The target was a bacterial glutaredoxin, a member of a family of small proteins involved in thiol redox chemistry. Its binding site spanned helices, strands and loops, with hydrophobic side chains lying among charged ones. The binder was a 115-residue nanobody. All structures and outcomes described here are predictions from a structural model, and none was verified by experiment.

Target sequence: MNKPSTEEIIRRQIADNPVIIYMKGSPEAPECGFSAKAIAALNTTSADLAFVNVLQAPFIRERLPKVSGWPTFPQLFVNGELIGGSDIICEMIDSGELQPLLQQATAAA

Starting nanobody: EVQLVESGGGLVQTGDSLRLSCAASGSGSNFLIMAWFRQAPGKQRELVARVLNTGFASYADFAKVRFTISRDTAKQTVYLQMSSLRPEDTAVYYCAVSRNLRYYWGQGTQVTVSS

The two are predicted to dock like this:
Amino acid sequence: MNKPSTEEIIRRQIADNPVIIYMKGSPEAPECGFSAKAIAALNTTSADLAFVNVLQAPFIRERLPKVSGWPTFPQLFVNGELIGGSDIICEMIDSGELQPLLQQATAAA
Amino acid sequence: EVQLVESGGGLVQTGDSLRLSCAASGSGSNFLIMAWFRQAPGKQRELVARVLNTGFASYADFAKVRFTISRDTAKQTVYLQMSSLRPEDTAVYYCAVSRNLRYYWGQGTQVTVSS
Repeated sequence: MNKPSTEEIIRRQIADNPVIIYMKGSPEAPECGFSAKAIAALNTTSADLAFVNVLQAPFIRERLPKVSGWPTFPQLFVNGELIGGSDIICEMIDSGELQPLLQQATAAA
Repeated sequence: EVQLVESGGGLVQTGDSLRLSCAASGSGSNFLIMAWFRQAPGKQRELVARVLNTGFASYADFAKVRFTISRDTAKQTVYLQMSSLRPEDTAVYYCAVSRNLRYYWGQGTQVTVSS
């Protein structure tokens, strides 16, 4: 049996989890300021959030920027598409534009 | 298959405005993300702006003040309004849509800004 590539693993994670964040640390213990800022904002939405701690997944940390085209962490994905990093997450929550996407994604699940 | 058709490019003078259009077609017509990129001679392709189907737009730093991205979700069409154009904006502008973390590209439309 062939093992899946790191890219295949990433694409499967994003496909299987309607709302998923790739971050340094975990939602309960973020390990960088940008990841902490993103999580604090997302917690105001009550969204059910899957995550990957890239500090514990070095192959994913290396590959994800090439798959997504986004060079930094955190990275939030909703319904299989990259929403953005910390600044975009915060801006969209402040504008009220992220909450409907999160509701639609989790309701469809 | 996704197909993208850009239009609206051309030769303009410094200070002019230009509106680019791009119509997307193909299966899976509800693109969450539509975007504009550009590539100047000898440079890497760079993001100009992107817009979600919610209307939320984000911009590269050079575009924040002078460019506006918008979309018509019913027509699957994305627009880039460029104002106060400068010679450094000269590039091929590419329309893109994202599906499954893969960008699909148009053929590009040339924008040339003379001094």

Residues are numbered sequentially along each chain, not by an antibody scheme. In the starting model, CDR1 touched the target's E81, CDR2 reached from the backbone of target L82 and I83 to the helical surface around M92, and CDR3 lay against target R11, I14, F77 and E81. Each design was made from, and compared with, the current lead, initially the starting nanobody.

## Design 1: positions 99 and 101

Replacing R with N at position 99 and L with H at position 101, both in CDR3, reduced predicted binding. Binder R99 had only grazed target E81, while binder L101 had rested against target I14, F77 and E81. The variant could not be placed reliably. Polar histidine may suit that largely hydrophobic patch poorly, but the replacements were not tested separately.

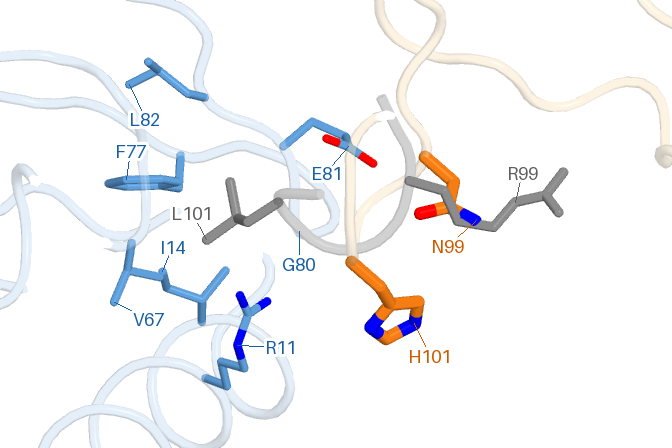
L to H at 101 and R to N at 99, overlaid on the earlier pose near target I14, F77 and E81, with old side chains gray, new ones orange and target residues blue. The close-ups each come from a single predicted structure, whose polar contacts are dashed; the discussion ignores those that don't recur across predictions.

## Design 2: position 54

The replacement of T with I at position 54 was expected to hurt. This CDR2 threonine had contacted the target's L101, and without it the model found no convincing complex. Isoleucine would ordinarily suit a leucine neighbor, so the contacts did not explain the result.

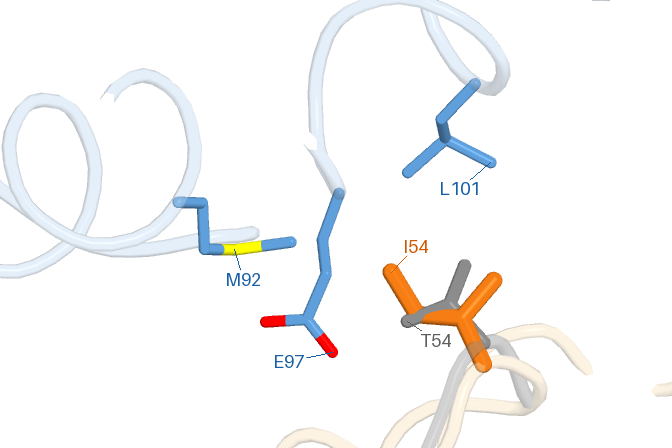
T to I at 54, with target M92, E97 and L101.

## Design 3: position 98

With S changed to R at position 98, the nanobody underperformed in silico. The CDR3 serine had hydrogen-bonded to target E81. Arginine could in principle pair with that glutamate, but no dependable pose emerged, perhaps because the long side chain lacked room.

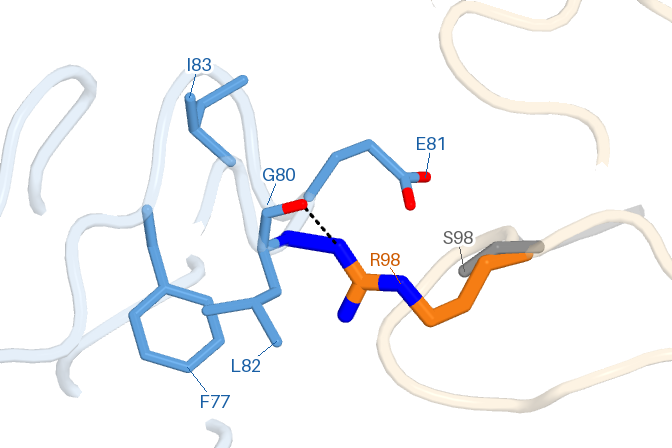
S to R at 98, with target E81 and its neighbors.

## Design 4: position 52

Predicted binding was reduced by L to P at position 52. The CDR2 leucine had made a hydrophobic contact with target M92, and the variant's placement was uncertain. Proline has less reach and constrains the backbone, either of which might have disturbed that contact.

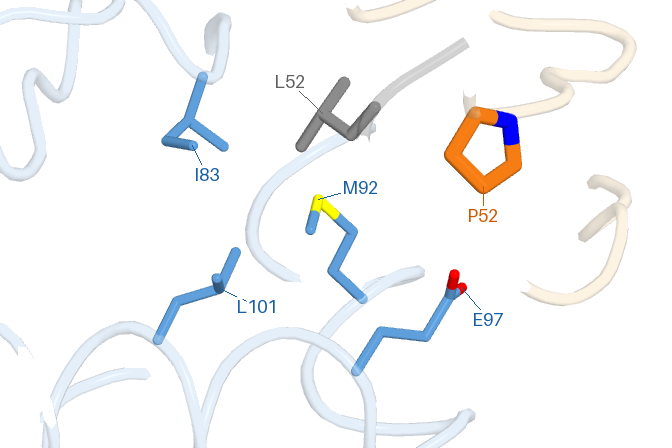
L to P at 52, with target I83, M92, E97 and L101.

## Design 5: position 56

The design carrying F to I at position 56 underperformed the current lead in silico. This CDR2 phenylalanine had lain across target I88, E91, M92 and E97, with its backbone hydrogen-bonded to E97. The isoleucine variant had no well-defined binding mode, suggesting that a smaller, branched hydrophobe could not stand in for the broad ring.

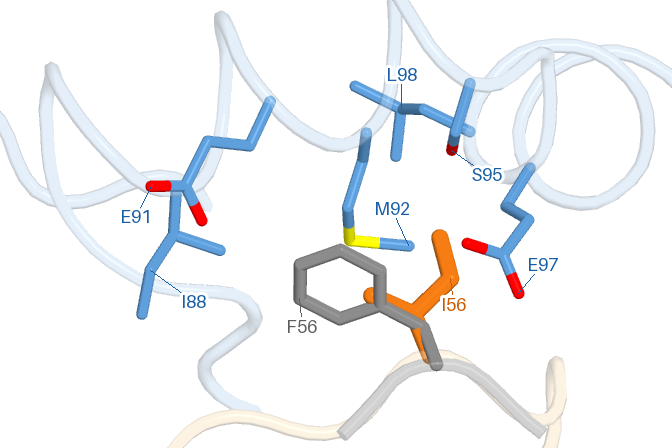
F to I at 56, overlaid on the earlier pose, with target I88, E91, M92 and E97.

## Design 6: positions 52 and 101

Together, L to R at position 52 and L to F at position 101 were expected to hurt. The first leucine had touched target M92, and the second target I14, F77 and E81. No trustworthy complex was obtained. A charge beside methionine or a bulky ring in the CDR3 contact could each have been responsible.

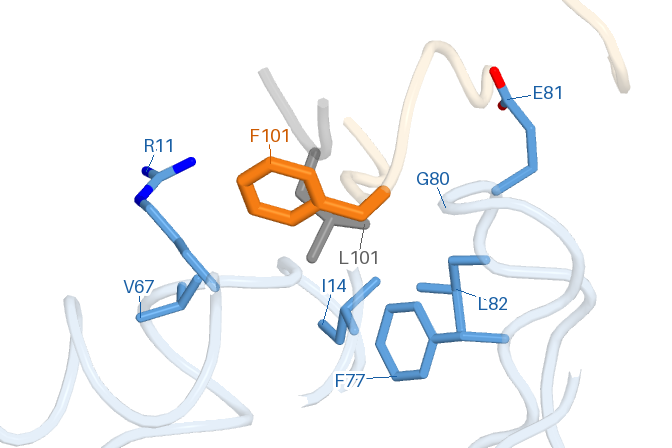
L to F at 101, with target R11, I14, V67, F77 and E81.

## Design 7: position 33

Changing I to K at position 33 reduced predicted binding. This CDR1 isoleucine had made only marginal contact with target E81 and L82, yet the variant could not be docked with confidence. The contacts offered little explanation, although the isoleucine may have supported the nanobody's own loops.

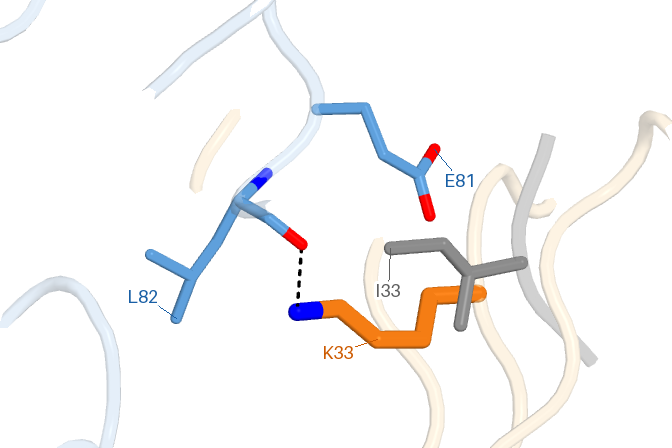
I to K at 33, with target E81 and L82.

## Design 8: positions 50 and 55

Two CDR2 replacements, R to Q at position 50 and G to R at position 55, gave a design that underperformed in silico. Binder R50 had hydrogen-bonded to the backbone of target L82 and I83, whereas binder G55 had merely brushed target E97. The new arrangement remained unresolved. Lost reach at 50 or lost flexibility at 55 might have been the cause.

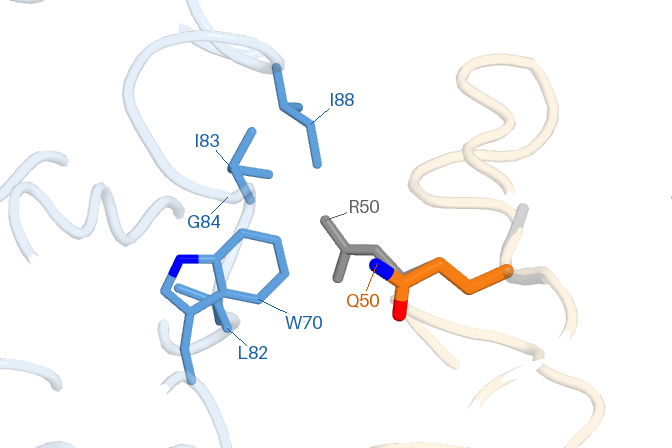
R to Q at 50, overlaid on the earlier pose, with target W70, L82 and I83.

## Design 9: position 98

Predicted binding was essentially unchanged by S to T at position 98. Threonine kept the hydrogen bond to target E81, and binder L32 picked up a contact with target L101. Unlike arginine, another small hydroxyl side chain apparently fitted here. It brought no clear advantage, so the current lead retained serine.

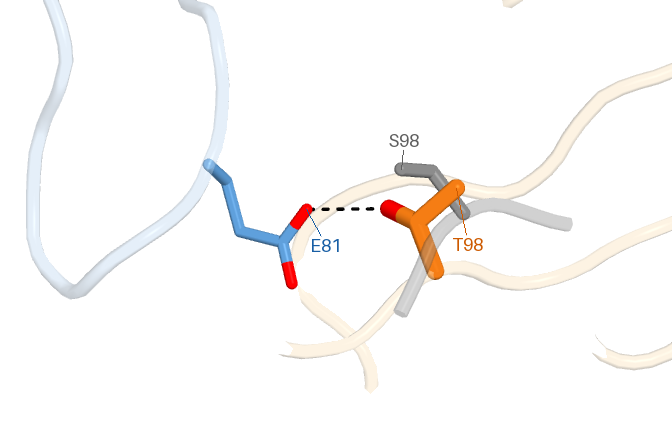
S to T at 98, with target E81.

## Design 10: position 32

The replacement of L with V at position 32 was expected to hurt. The CDR1 leucine had leaned on target E81, and the valine variant did not settle into a credible pose. Valine is also hydrophobic but shorter, so it may have failed to reach the target.

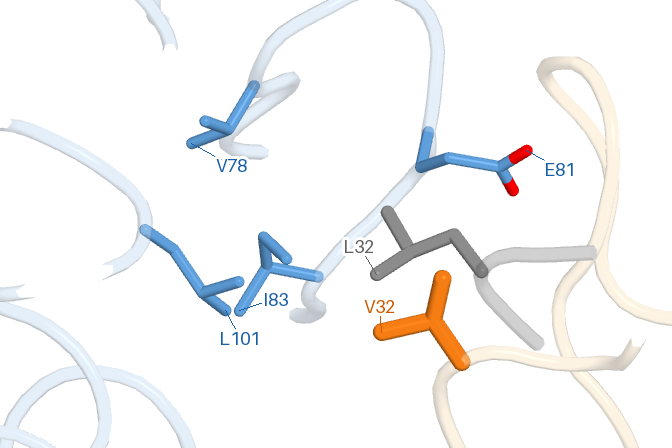
L to V at 32, with target V78, E81, I83 and L101.

## Design 11: position 32

With L to T at position 32, predicted binding was reduced. Leucine's contact with target E81 gave way to an uncertain pose. Threonine resembles valine in shape, and its hydroxyl evidently offered no rescue, consistent with a need for greater length here.

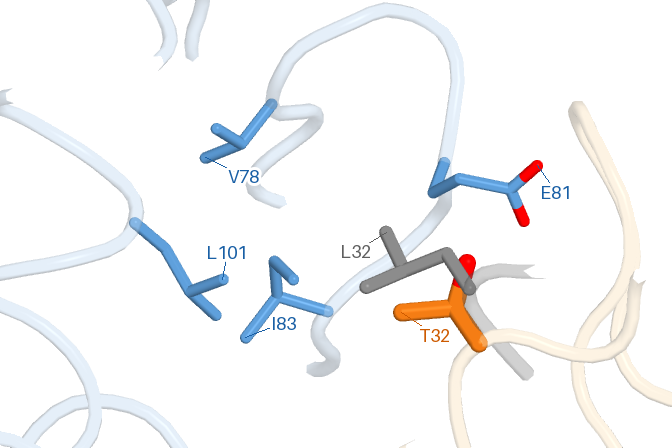
L to T at 32, with target V78, E81, I83 and L101.

## Design 12: position 56

The design with F to Y at position 56 outperformed the current lead in silico and took its place. Tyrosine preserved the packing against target I88, M92 and E97 and the backbone hydrogen bond to E97. It also formed a hydrogen bond with target E91, which phenylalanine had only touched. The gain probably came from adding a hydroxyl while keeping the ring that isoleucine had lacked.

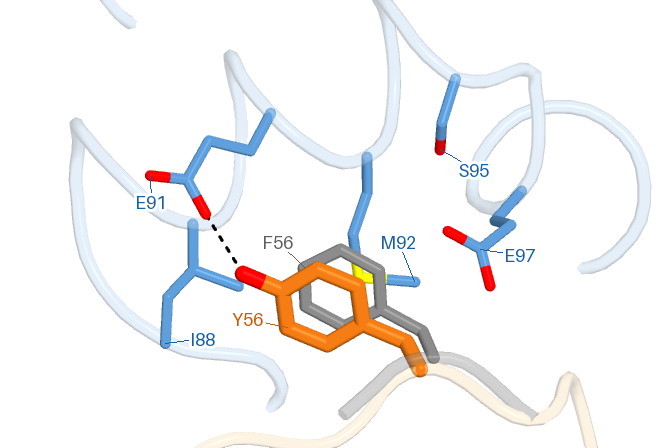
F to Y at 56, with target I88, E91, M92 and E97.

## Design 13: position 99

Replacing R with T at position 99 reduced predicted binding. In the current lead, binder R99 had hydrogen-bonded to target E81 through its backbone, and the variant yielded no reliable complex. Threonine has the same backbone atoms, so the effect may have been indirect, through loop shape or the loss of positive charge near E81.

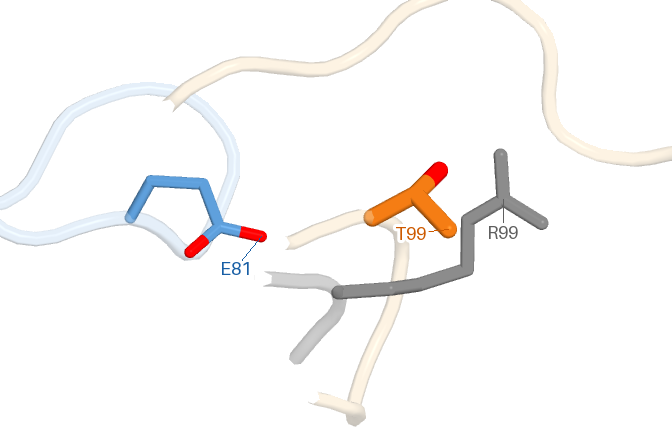
R to T at 99, overlaid on the earlier pose, with target E81.

## Design 14: position 32

Predicted binding was greatly improved by L to W at position 32, and this design became the current lead. Leucine had contacted target E81 and L101. Tryptophan lay against target E81 and I83 and hydrogen-bonded to the backbone of L82, presumably through its indole NH. Its size and hydrogen-bond donor seemed to suit this strand, which valine and threonine may have been too short to engage.

The surrounding interface also shifted. Binder R50 met target W70, binder S58 met target I88, and binder Y103 hydrogen-bonded to the backbone of target S68. Meanwhile, binder R50 lost its bond to the target's L82 backbone, and binder S98 lost its bond to target E81.

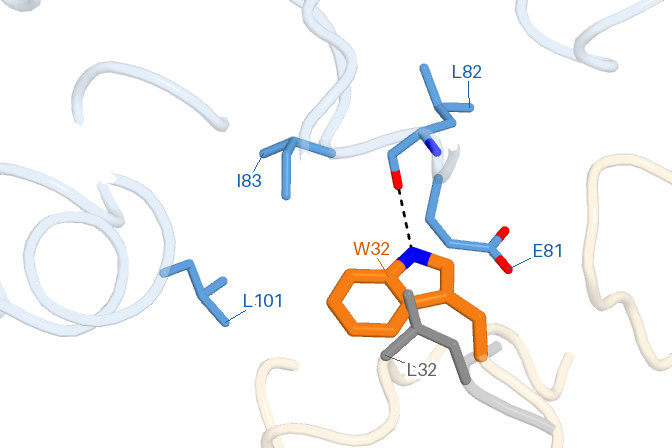
L to W at 32, with the old binder overlaid on the new pose beside target E81, L82, I83 and L101.

## Design 15: positions 56 and 102

Combining Y to F at position 56 with R to D at position 102 was expected to help, and both replacements passed into the current lead. Phenylalanine gave up the hydrogen bond to target E91 but covered target I88, E91, M92 and E97. In CDR3, binder R102 had pressed against the like-charged target R11, whereas aspartate formed a salt bridge with it. Turning repulsion into attraction was the likelier source of the gain, although neither replacement was tested alone in this background.

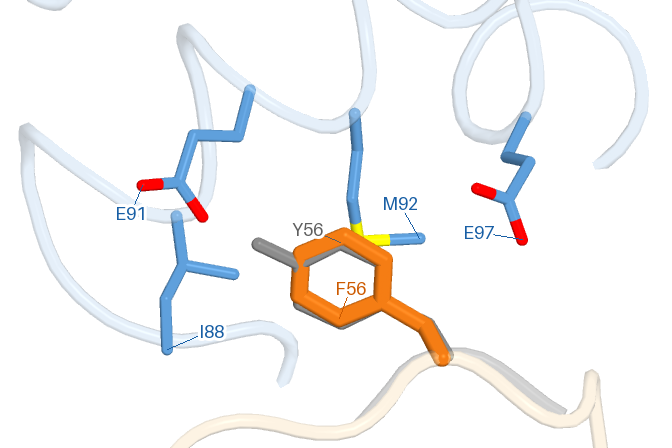
Y to F at 56, with target I88, E91, M92 and E97.

## Design 16: position 50

On its own, R to Q at position 50 sharply reduced predicted binding. Glutamine still touched target W70 but lost arginine's hydrogen bond to the backbone of target I83. The shorter, neutral side chain probably could not reach the strand, which may also have contributed to the outcome of design 8.

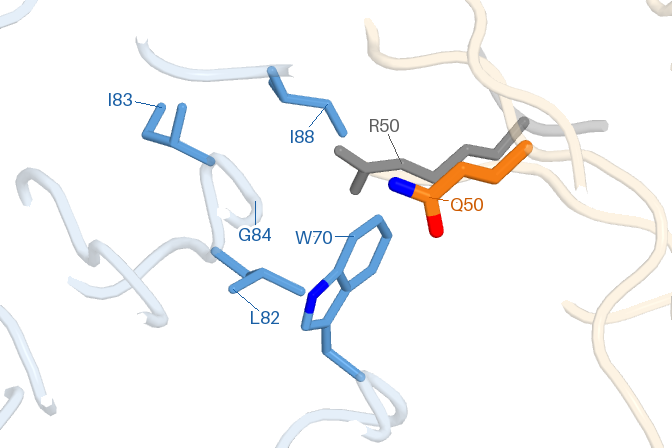
R to Q at 50, with target W70, L82 and I83.

## Design 17: position 101

The design with L to V at position 101 underperformed by a wide margin in silico. Binder L101 had nestled against target I14 and F77, with its backbone hydrogen-bonded to target R11. With valine, the model could not position the nanobody reliably. Alongside the paired histidine and phenylalanine designs, this suggested that leucine's length and shape mattered as well as its hydrophobicity.

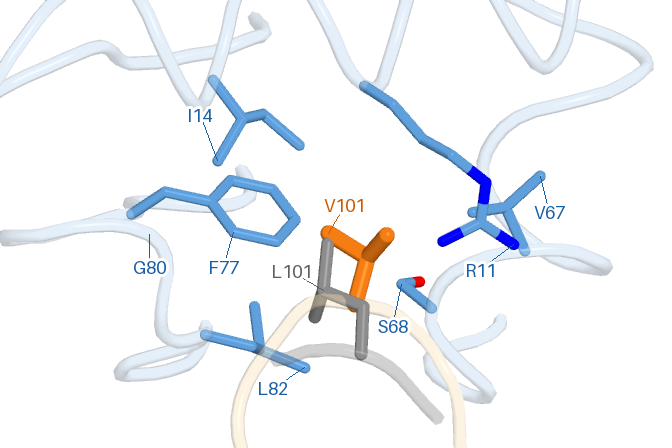
L to V at 101, with target R11, I14, V67 and F77.

## Design 18: position 100

Replacing N with G at position 100 was expected to hurt substantially. The CDR3 asparagine had hydrogen-bonded through its backbone to target R11 and E81, and glycine kept only the bond to E81. Binder L101 gained contacts with target R11, V67 and S68, but these did not compensate. Glycine's flexibility may have let the loop slip from a favorable shape.

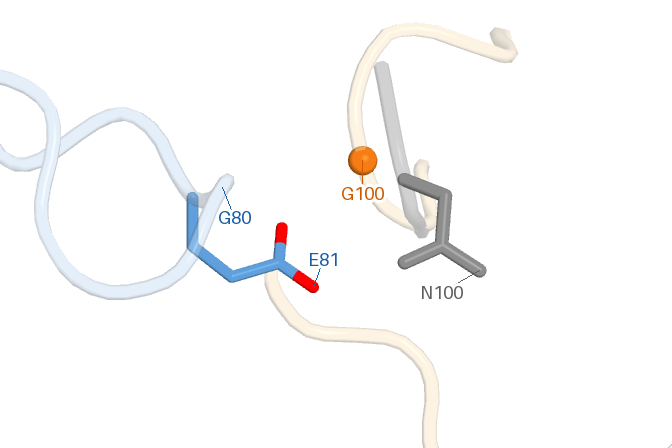
N to G at 100, with target G80 and E81.

## Final design and target preferences

Design 15 was the best overall, with predicted binding greatly improved over the start and a modelled interface of moderate confidence. It differed from the starting nanobody by L to W at position 32 and R to D at position 102, position 56 having returned to phenylalanine.

Final nanobody: EVQLVESGGGLVQTGDSLRLSCAASGSGSNFWIMAWFRQAPGKQRELVARVLNTGFASYADFAKVRFTISRDTAKQTVYLQMSSLRPEDTAVYYCAVSRNLDYYWGQGTQVTVSS

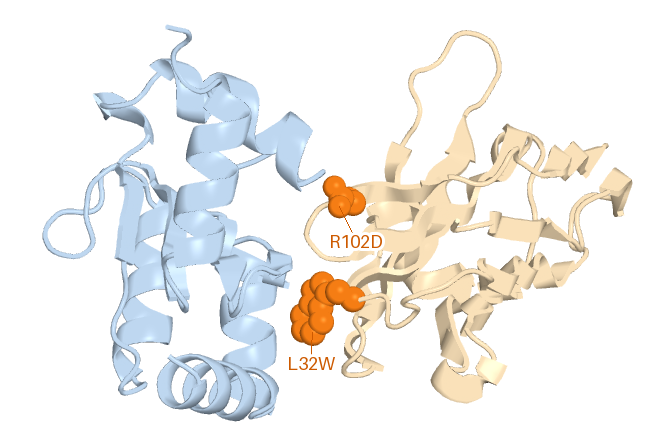
The final complex, with the target pale blue, the binder pale orange and the side chains that differ from the start as orange spheres.

The predictions favored a binder that engaged the target's E81 to I83 strand, backbone included, and covered the hydrophobic patches on either side. At the strand, they favored a large aromatic hydrogen-bond donor at binder position 32 and a long arginine at 50. Over target I88, E91, M92 and E97, they favored an aromatic ring at 56, either phenylalanine or tyrosine, supported by leucine at 52 and threonine at 54. In CDR3, they favored asparagine at 100, leucine at 101 against target I14 and F77, and probably an acidic residue at 102 opposite target R11. Serine and threonine were both tolerated at 98.

The predictions disfavored smaller side chains at 32, 50, 56 and 101, glycine at 100 and proline at 52. They also argued against lysine at 33, isoleucine at 54, arginine at 98 and threonine at 99, though the reasons were less clear.